# Substitutions in an antibody against a VapC45 PIN-like domain

The binder, an antibody Fv, covers a polar loop and neighbouring helices on a VapC45 PIN like domain-containing protein from Hyphomicrobiales. All structures and outcomes here come from computational prediction, not from experiment.

Target: MKLLFDNNVSPKVARAIGQLLDEGDVSVPLREKFSQSTRDVEWITALGSEGGWAVISGDLRITKNKGERLAWLSTDLVGFFMEPALARLSPREQTARLLLKLPDIETQISLISGPALFSLPIGNNSRLKQI

Starting binder: VH: QVQLQQSGAELVKPGASVKLSCKASGYNFTASITYWVKQRPGQGLEWIGEIIQKVGYANFNEKFKSKATLTVDKSSSTAYMQLSSLTSEDSAVYYCTRGSSFEYWGQGTLVTVSA VL: DIQMTQSPASLSVSVGETVTITCRASENIGIGLAWYQQKQGKSPQLLVYAASNLADGVPSRFSGSGSGTQYSLKINSLQSEDFGSYYCQHHDNDSSTFGGGTKLEIK

Predicted starting complex, target first:
């Protein structure tokens, strides 16, 4: 599993999650793979062309912006977008909740080839909802 | 090596349309964005808009939304800008650029609108 | 829309002097600012991206700085080939705006 965290998620969260993944899996902050000036549509397109990536995002704008959503839907990316209540938590609390959601995230990645966009709600027992 | 080759100078009459081309080489055209910039003689730079080449979706500066149409031909790695209903205000050099920080610029196409 | 206010509009300076050009954004743009050089009759060329990173091949006498709403381009020990026009630009996912430009003339 290759997991990329966008710039709206602290790199500390990405690194903490990465330490708890299985051997051979990776967790990468966006800023370690792409320049900070890289447009969303550019990294979406590049990541989709590489293949095998899933994305965790702290920002729902990609799901609503026409150009960005169209770019996403042209790839095979699977994305998990934090709802505002989750996105506003501290990095420590986000990490804890993401770890609890990780089995569901892994299941969705294994079952679907994308493109897909899911919401990540704050509730620990909430199901992932495709959006 | 990234290169952007633009079409040649245009002399056109008011009310006509013109289609400018920007042929790209040396990068993954489909995974990129082409930007368009206007510069009137002796004046500054003005962003016209951009096209997301993978999906053919264009974003525009509101000032140019009814003036410019952006398209791509992926098979020839060429981006196009059509300018419609030309007036003397449209006389300018038009550049295409590429890269998230506009790293690469075409040589520019001079458009002269003359009665 | 984000407005970019660039100053000065023009400068007349001698070779060897140090020049600073400034750009102010109407709202916080973070590191989302670039600088370009345009010599007479040529296409613009990127000098600085993400506020402070030099583009490939740009001499180290150029430097960019700033964050938030205030940005500067500094040219140390000006050379004769440095004259021309300079532009700042903000570019993000939704918009792009150039500053009005600075014409740099050698005295």
């Amino acid at each position: 599993m290759k997991l990329l965290f966008d710039n709206n998620v602290s790199p500390k969260v990405a690194r903490a999650i990465g330490q708890l993944l299985d051997e051979g899996d990776v967790s990468v902050p966006l800023r370690e793979k792409f320049s900070q000036s890289t447009r969303d549509v550019e990294w979406i397109t590049a990541l989709g062309s590489e293949g095998g990536w899933a994305v965790i995002s702290g920002d729902l704008r990609i799901t609503k912006n026409k150009g960005e959503r169209l770019a996403w839907l042209s790839t095979d990316l699977v994305g998990f977008f934090m709802e505002p209540a989750l996105a506003r938590l501290s990095p420590r609390e986000q990490t804890a909740r993401l770890l609890l959601k990780l089995p569901d995230i892994e299941t969705q990645i294994s079952l679907i080839s994308g493109p897909a966009l899911f919401s990540l709600p704050i509730g620990n027992n909430s199901r992932l909802k495709q959006i | 090596q990234v290169q952007l080759q633009q079409s040649g100078a245009e002399l056109v009459k008011p009310g006509a349309s013109v289609k400018l081309s920007c042929k790209a080489s040396g990068y993954n055209f489909t995974a990129s964005i082409t930007y368009w910039v206007k510069q009137r003689p002796g004046q500054g730079l003005e962003w016209i808009g951009e096209i997301i080449q993978k999906v053919g979706y264009a974003n525009f500066n509101e000032k140019f939304k009814s003036k410019a149409t952006l398209t791509v031909d992926k098979s020839s790695s060429t981006a196009y800008m059509q300018l419609s209903s030309l007036t003397s205000e449209d006389s300018a050099v038009y550049y295409c650029t590429r890269g998230s920080s506009f790293e690469y610029w075409g040589q520019g196409t001079l458009v002269t609108v003359s009665a | 829309d984000i407005q970019m206010t660039q100053s000065p509009a023009s400068l007349s300076v001698s070779v060897g002097e140090t020049v600073t050009i400034t750009c102010r954004a109407s709202e916080n743009i973070g590191i989302g600012l670039a600088w370009y050089q345009q010599k007479q009759g040529k296409s613009p060329q990127l000098l600085v991206y993400a506020a402070s990173n030099l583009a490939d091949g740009v001499p180290s006498r150029f430097s960019g700085s700033g964050s938030g709403t205030q940005y500067s381009l500094k040219i140390n020990s000006l050379q004769s080939e440095d004259f021309g026009s300079y532009y700042c630009q903000h570019h993000d996912n939704d918009s792009s705006t150039f500053g009005g430009g600075t014409k740099l003339e050698i005295k």

Numbering is sequential along each chain. HC and LC mark the binder's heavy- and light-chain residues; unmarked residues belong to the target. Each round is compared with the parent sequence, the best design so far.

## Round 1: LC Tyr49 to Trp and LC Asp92 to Glu

Problem: What does enlarging both side chains do?

Solution: The predicted loss is large. Framework residue LC Tyr49 grazes Ser35 and Ser37, while the backbone of LC Asp92, in CDR-L3, hydrogen-bonds to Arg39. The variant cannot be placed reliably, and either substitution could be responsible.

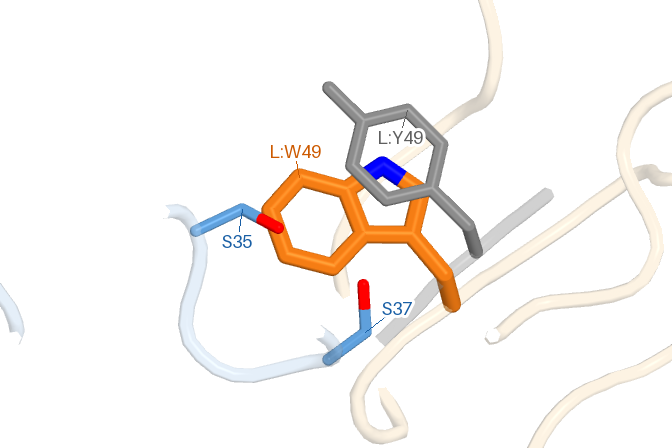
LC Tyr49 to Trp near Ser35 and Ser37, with the old side chain gray, the new one orange and target residues blue. Throughout, dashed lines are the polar contacts of just the one model drawn; the text counts only contacts that most of the models share.

## Round 2: HC Gly99 to Asn

Problem: Does a side chain matter at this CDR-H3 position?

Solution: The predicted effect is neutral. Asparagine meets Glu42, which glycine only brushes, but hydrogen bonds gained elsewhere appear offset by others lost. The parent sequence stays.

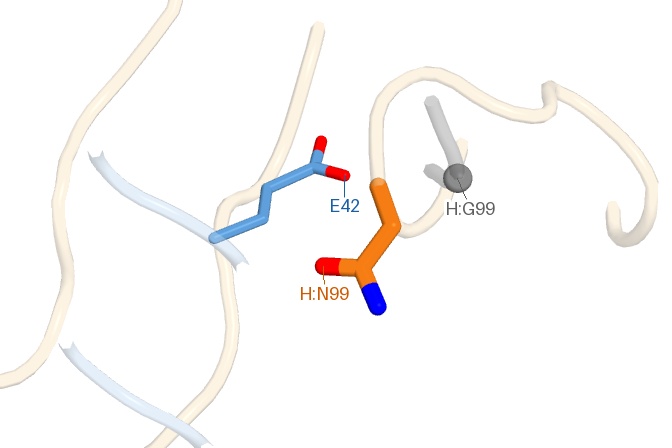
HC Gly99 to Asn beside Glu42.

## Round 3: LC Asp94 to Tyr

Problem: How does an aromatic compare with an acid in CDR-L3?

Solution: It brings a large predicted gain and is carried forward. Aspartate scarcely reaches Arg61 and Asn65; tyrosine lies against Asn65 and Glu68 and hydrogen-bonds to the latter. Its broad ring probably fills space while removing a negative charge near Glu68.

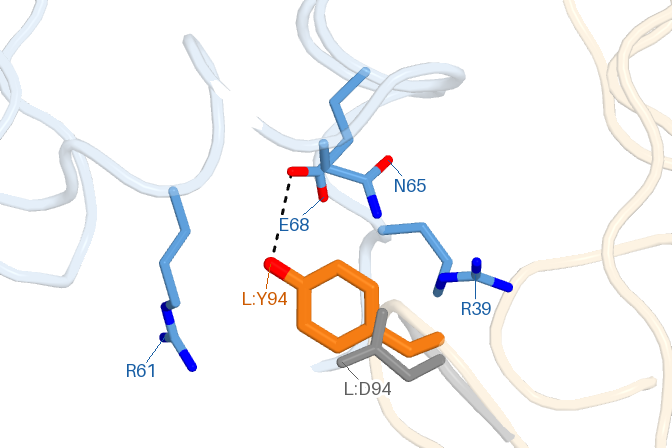
LC Asp94 to Tyr with Arg39, Arg61, Asn65 and Glu68.

## Round 4: HC Ala31 to Leu and HC Ile33 to Val

Problem: What follows from redistributing bulk in CDR-H1?

Solution: The pair is predicted to improve binding, and both are kept. Alanine skims Thr45, whereas leucine rests against Thr45 and Ser49 and bonds to Thr45 through its backbone. Valine retains isoleucine's Glu42 contact but not those with Arg39 and Val41. Nearby, HC Tyr35 gains a hydrogen bond to Glu42, and HC Ser100 one to the Arg39 backbone. Neither substitution can be credited alone.

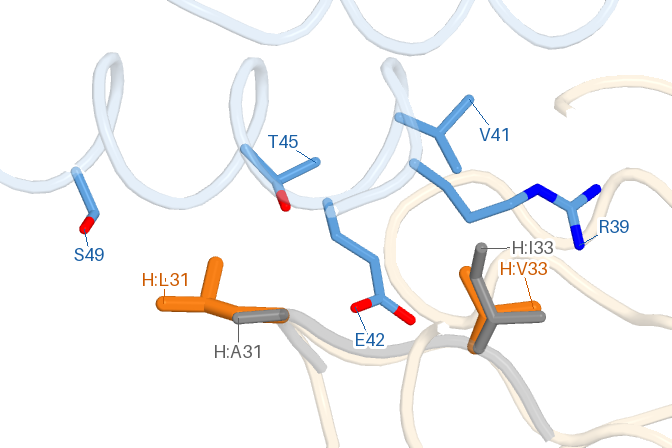
HC Ala31 to Leu and HC Ile33 to Val with Arg39, Val41, Glu42, Thr45 and Ser49.

## Round 5: HC Lys54 to Arg

Problem: Are these basic residues interchangeable in CDR-H2?

Solution: Arginine ranks lower and is dropped. It keeps lysine's hydrogen bond to the Ser74 backbone, adds one to that side chain and reaches Thr45. However, HC Val33 and HC Tyr35 lose Glu42, and HC Ser100 loses packing with Arg39, which may outweigh the additions.

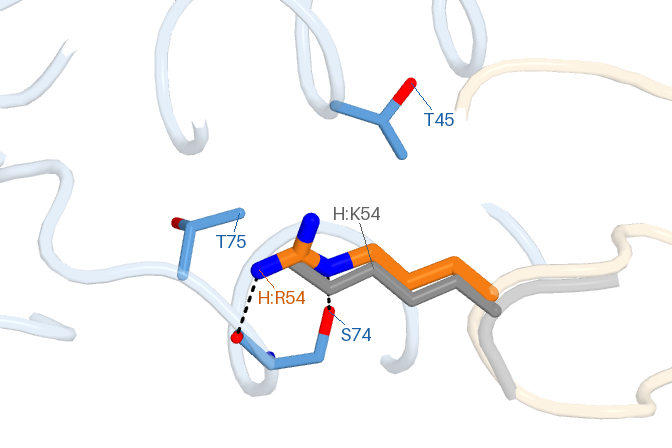
HC Lys54 to Arg with Thr45, Ser74 and Thr75.

## Round 6: HC Tyr57 to Arg

Problem: What happens when this CDR-H2 ring becomes a charged chain?

Solution: The change is predicted to destabilize the complex severely. Tyrosine covers Lys66, Gly67 and Leu70; with arginine, the binder sits differently and this residue merely grazes Leu111. A flexible cation is probably a poor match for a flat patch beside a lysine.

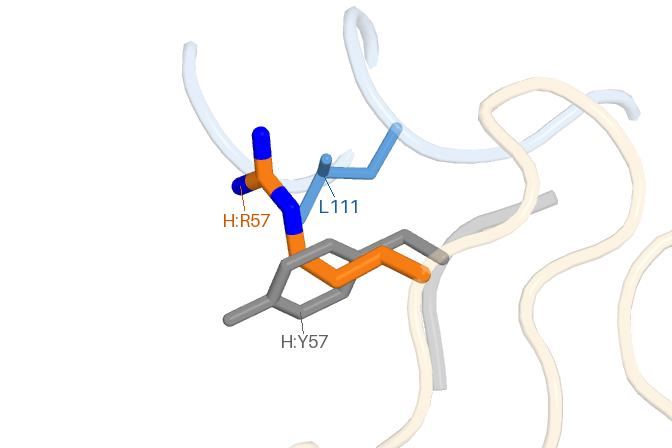
HC Tyr57 to Arg near Leu111, with the old binder laid onto the new pose.

## Round 7: LC Asn93 to Thr

Problem: How does another polar residue fare here in CDR-L3?

Solution: It ranks far lower, with no dependable placement. Asparagine hydrogen-bonds to both the backbone and side chain of Asp40, while its own backbone holds Arg39. Threonine, shorter and branched, probably cannot reproduce the amide's geometry.

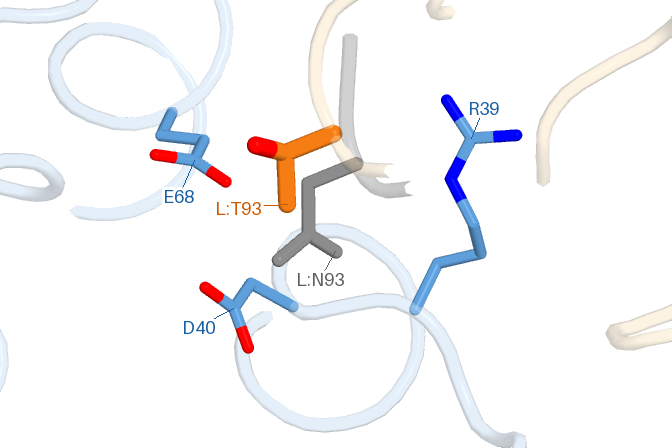
LC Asn93 to Thr with Arg39, Asp40 and Glu68, the variant laid onto the earlier pose.

## Round 8: LC Tyr94 to Asn

Problem: What does trading the ring for an amide do?

Solution: The predicted effect is negative. Asparagine hydrogen-bonds to Asn65 but gives up tyrosine's packing against Asn65 and Glu68 and its bond to Glu68. A small polar group seems insufficient, so tyrosine stays.

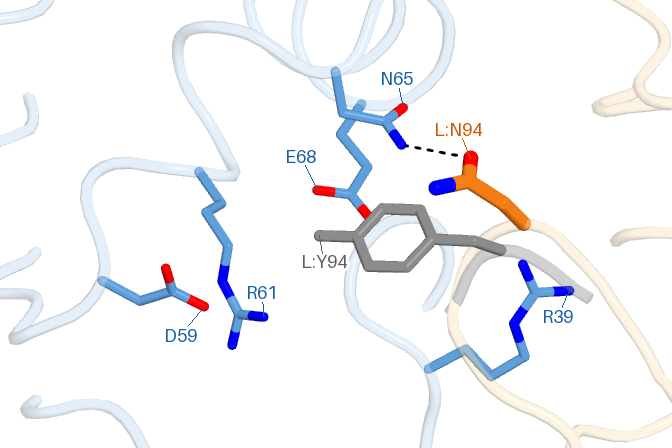
LC Tyr94 to Asn with Arg39, Asp59, Arg61, Asn65 and Glu68.

## Round 9: HC Tyr35 to Phe

Problem: Does this CDR-H1 hydroxyl matter?

Solution: Removing it is predicted to impair binding. The ring still meets Arg39, but the hydrogen bond to Glu42 disappears, and HC Ser100 loses Thr38 and Arg39. The hydroxyl may help organize this polar cluster, and it is retained.

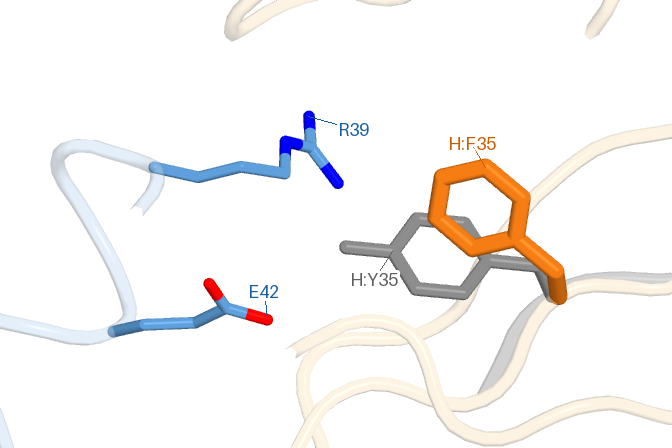
HC Tyr35 to Phe with Arg39 and Glu42.

## Round 10: HC Tyr57 to Trp and LC Asn93 to Ser

Problem: How do a larger ring and a smaller polar residue fare together?

Solution: They give a large predicted loss and no trustworthy pose. Both the tyrosine over Lys66, Gly67 and Leu70 and the amide bonded to Asp40 are replaced. Round 7 makes the light-chain substitution suspect, but tryptophan is never tested alone.

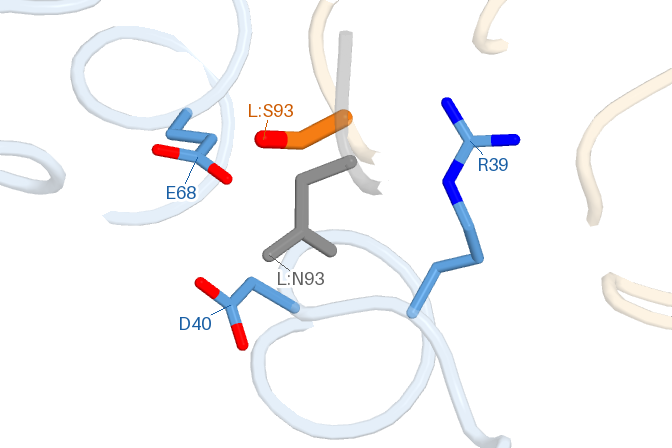
LC Asn93 to Ser with Arg39, Asp40 and Glu68, the variant laid onto the earlier pose.

## Round 11: LC Gly32 to Tyr

Problem: What does adding a ring to CDR-L1 do?

Solution: It yields a predicted gain and joins the parent sequence. Glycine makes no lasting contact; tyrosine lightly touches Gln36 and Ser37, and LC Ile31 now reaches Ser37. Better coverage of this loop may help, but LC Tyr94 loses Asn65 and Glu68, so contacts explain the result only partly.

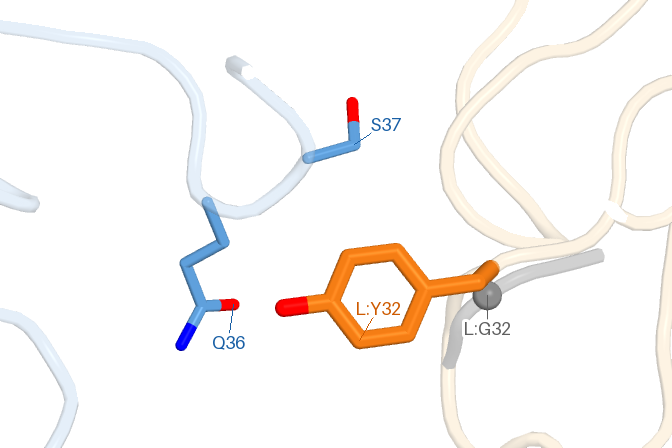
LC Gly32 to Tyr beside Gln36 and Ser37.

## Round 12: HC Ala58 to Ser

Problem: Does adding a hydroxyl in CDR-H2 matter?

Solution: The variant ranks level and is not adopted. Neither residue engages the target consistently.

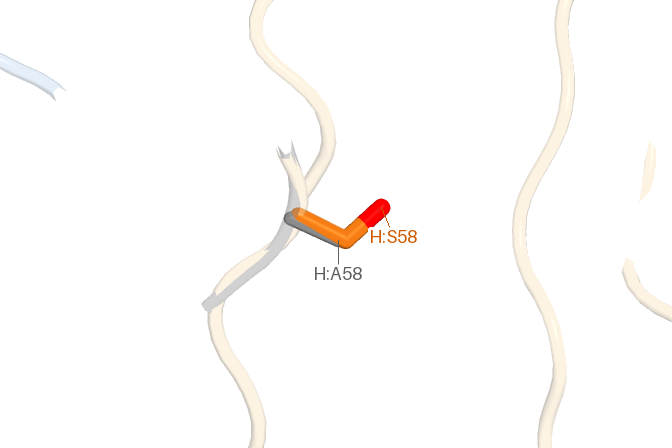
HC Ala58 to Ser, with no target residue close enough to draw.

## Round 13: HC Gly56 to Asp and HC Glu103 to Asp

Problem: What do aspartates in CDR-H2 and CDR-H3 contribute?

Solution: Predicted binding is essentially unchanged, and neither is kept. Both positions lack persistent target contacts before and after, although HC Val33 and HC Tyr35 lose Glu42.

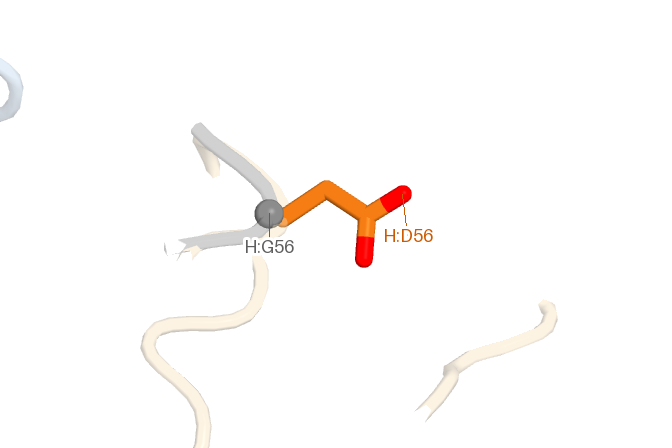
HC Gly56 to Asp, with no target residue close enough to draw.

## Round 14: HC Glu103 to Asp

Problem: What does shortening this acid do alone?

Solution: The predicted effect is again neutral, so the parent sequence stands. Neither acid engages the target. The same Glu42 contacts vanish, suggesting that their loss alone does not explain round 5.

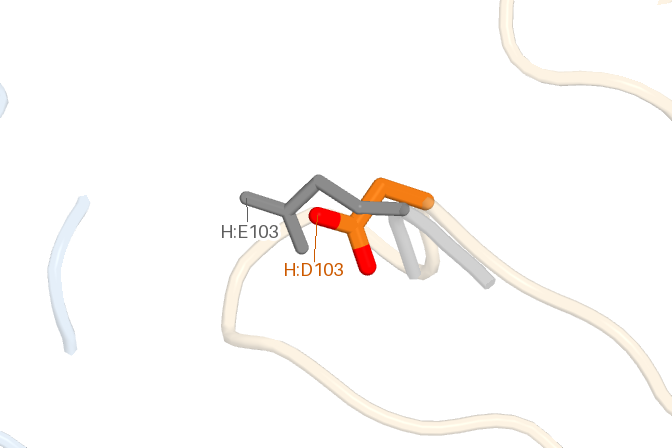
HC Glu103 to Asp, with no target residue close enough to draw.

## Round 15: HC Ile52 to Val and LC Tyr94 to Ser

Problem: What follows from trimming both side chains?

Solution: The pair ranks lower and is discarded. Valine, in CDR-H2, keeps isoleucine's Val41 contact but loses Gly67. LC Tyr94 now rests against Arg61, whereas serine holds nothing steadily. Either loss of packing could be responsible.

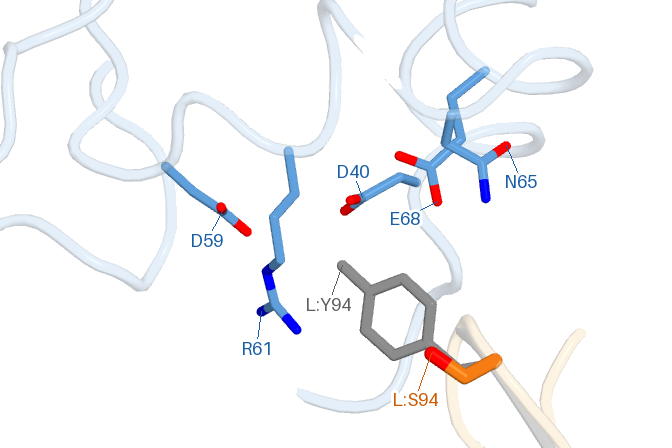
LC Tyr94 to Ser with Asp40, Asp59, Arg61, Asn65 and Glu68.

## Round 16: HC Gln53 to Pro and HC Lys54 to Arg

Problem: How does this arginine fare beside a proline?

Solution: The variant ranks about the same and is not kept. Position HC 53 makes no lasting contact either way, and arginine repeats its round 5 contacts with Thr45 and Ser74. CDR-H1 gains bonds to Glu42 while HC Leu31 loses its hold. Proline may offset arginine's cost, but the parent sequence has also changed since then.

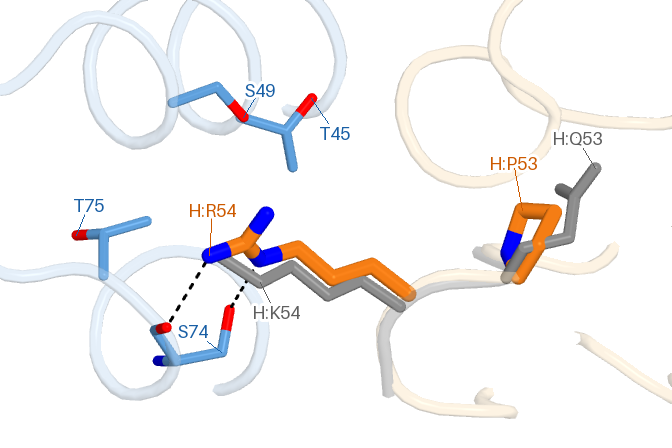
HC Gln53 to Pro and HC Lys54 to Arg with Thr45, Ser49, Ser74 and Thr75.

## Round 17: LC Ile31 to Phe

Problem: How does an aromatic compare with isoleucine in CDR-L1?

Solution: There is no clear predicted change, and isoleucine stays. Both lie against Gln36 and Ser37, so the ring finds no new partner.

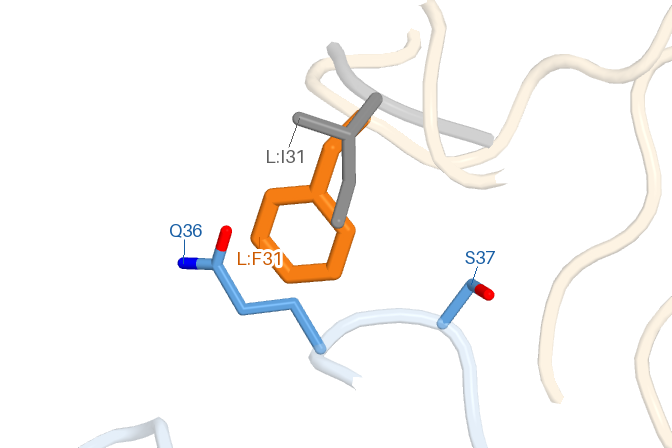
LC Ile31 to Phe beside Gln36 and Ser37.

## What this target wants

The best design comes from round 11 and carries HC Leu31, HC Val33, LC Tyr32 and LC Tyr94. It ranks far higher than the start, with a confidently modelled interface.

Final binder: VH: QVQLQQSGAELVKPGASVKLSCKASGYNFTLSVTYWVKQRPGQGLEWIGEIIQKVGYANFNEKFKSKATLTVDKSSSTAYMQLSSLTSEDSAVYYCTRGSSFEYWGQGTLVTVSA VL: DIQMTQSPASLSVSVGETVTITCRASENIGIYLAWYQQKQGKSPQLLVYAASNLADGVPSRFSGSGSGTQYSLKINSLQSEDFGSYYCQHHDNYSSTFGGGTKLEIK

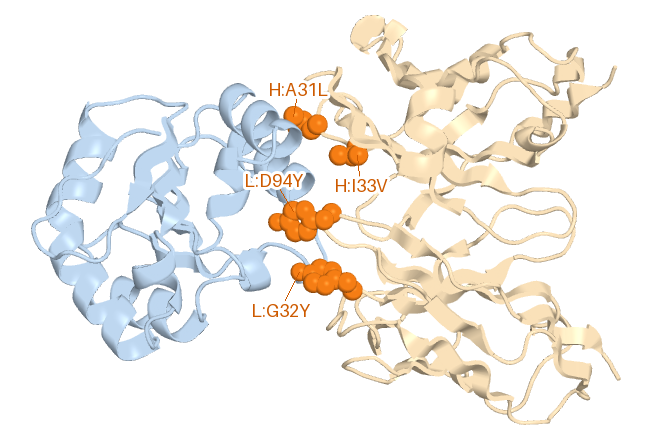
The final complex, with the target pale blue, the binder pale orange and side chains that differ from the start as orange spheres.

The predictions favor precise polar partners for Arg39, Asp40 and Glu42. HC Glu50 forms a salt bridge with Arg39, which the backbones of LC Asp92 and LC Asn93 also hold. Asp40 suits the amide of LC Asn93, and Glu42 is met by the hydroxyls of HC Tyr35 and HC Ser100.

Around this core, they favor tyrosines at HC 57 over Lys66, Gly67 and Leu70, at LC 94 near Arg61, and at LC 32 beside Gln36 and Ser37. Aliphatic residues at HC 31, 33, 52 and 55 cover the helices, and HC Lys54 reaches Ser74.

They argue against replacing LC Asn93, putting arginine at HC 57 or by itself at HC 54, shrinking LC Tyr94, removing the HC Tyr35 hydroxyl, or enlarging LC 49 and LC 92 together.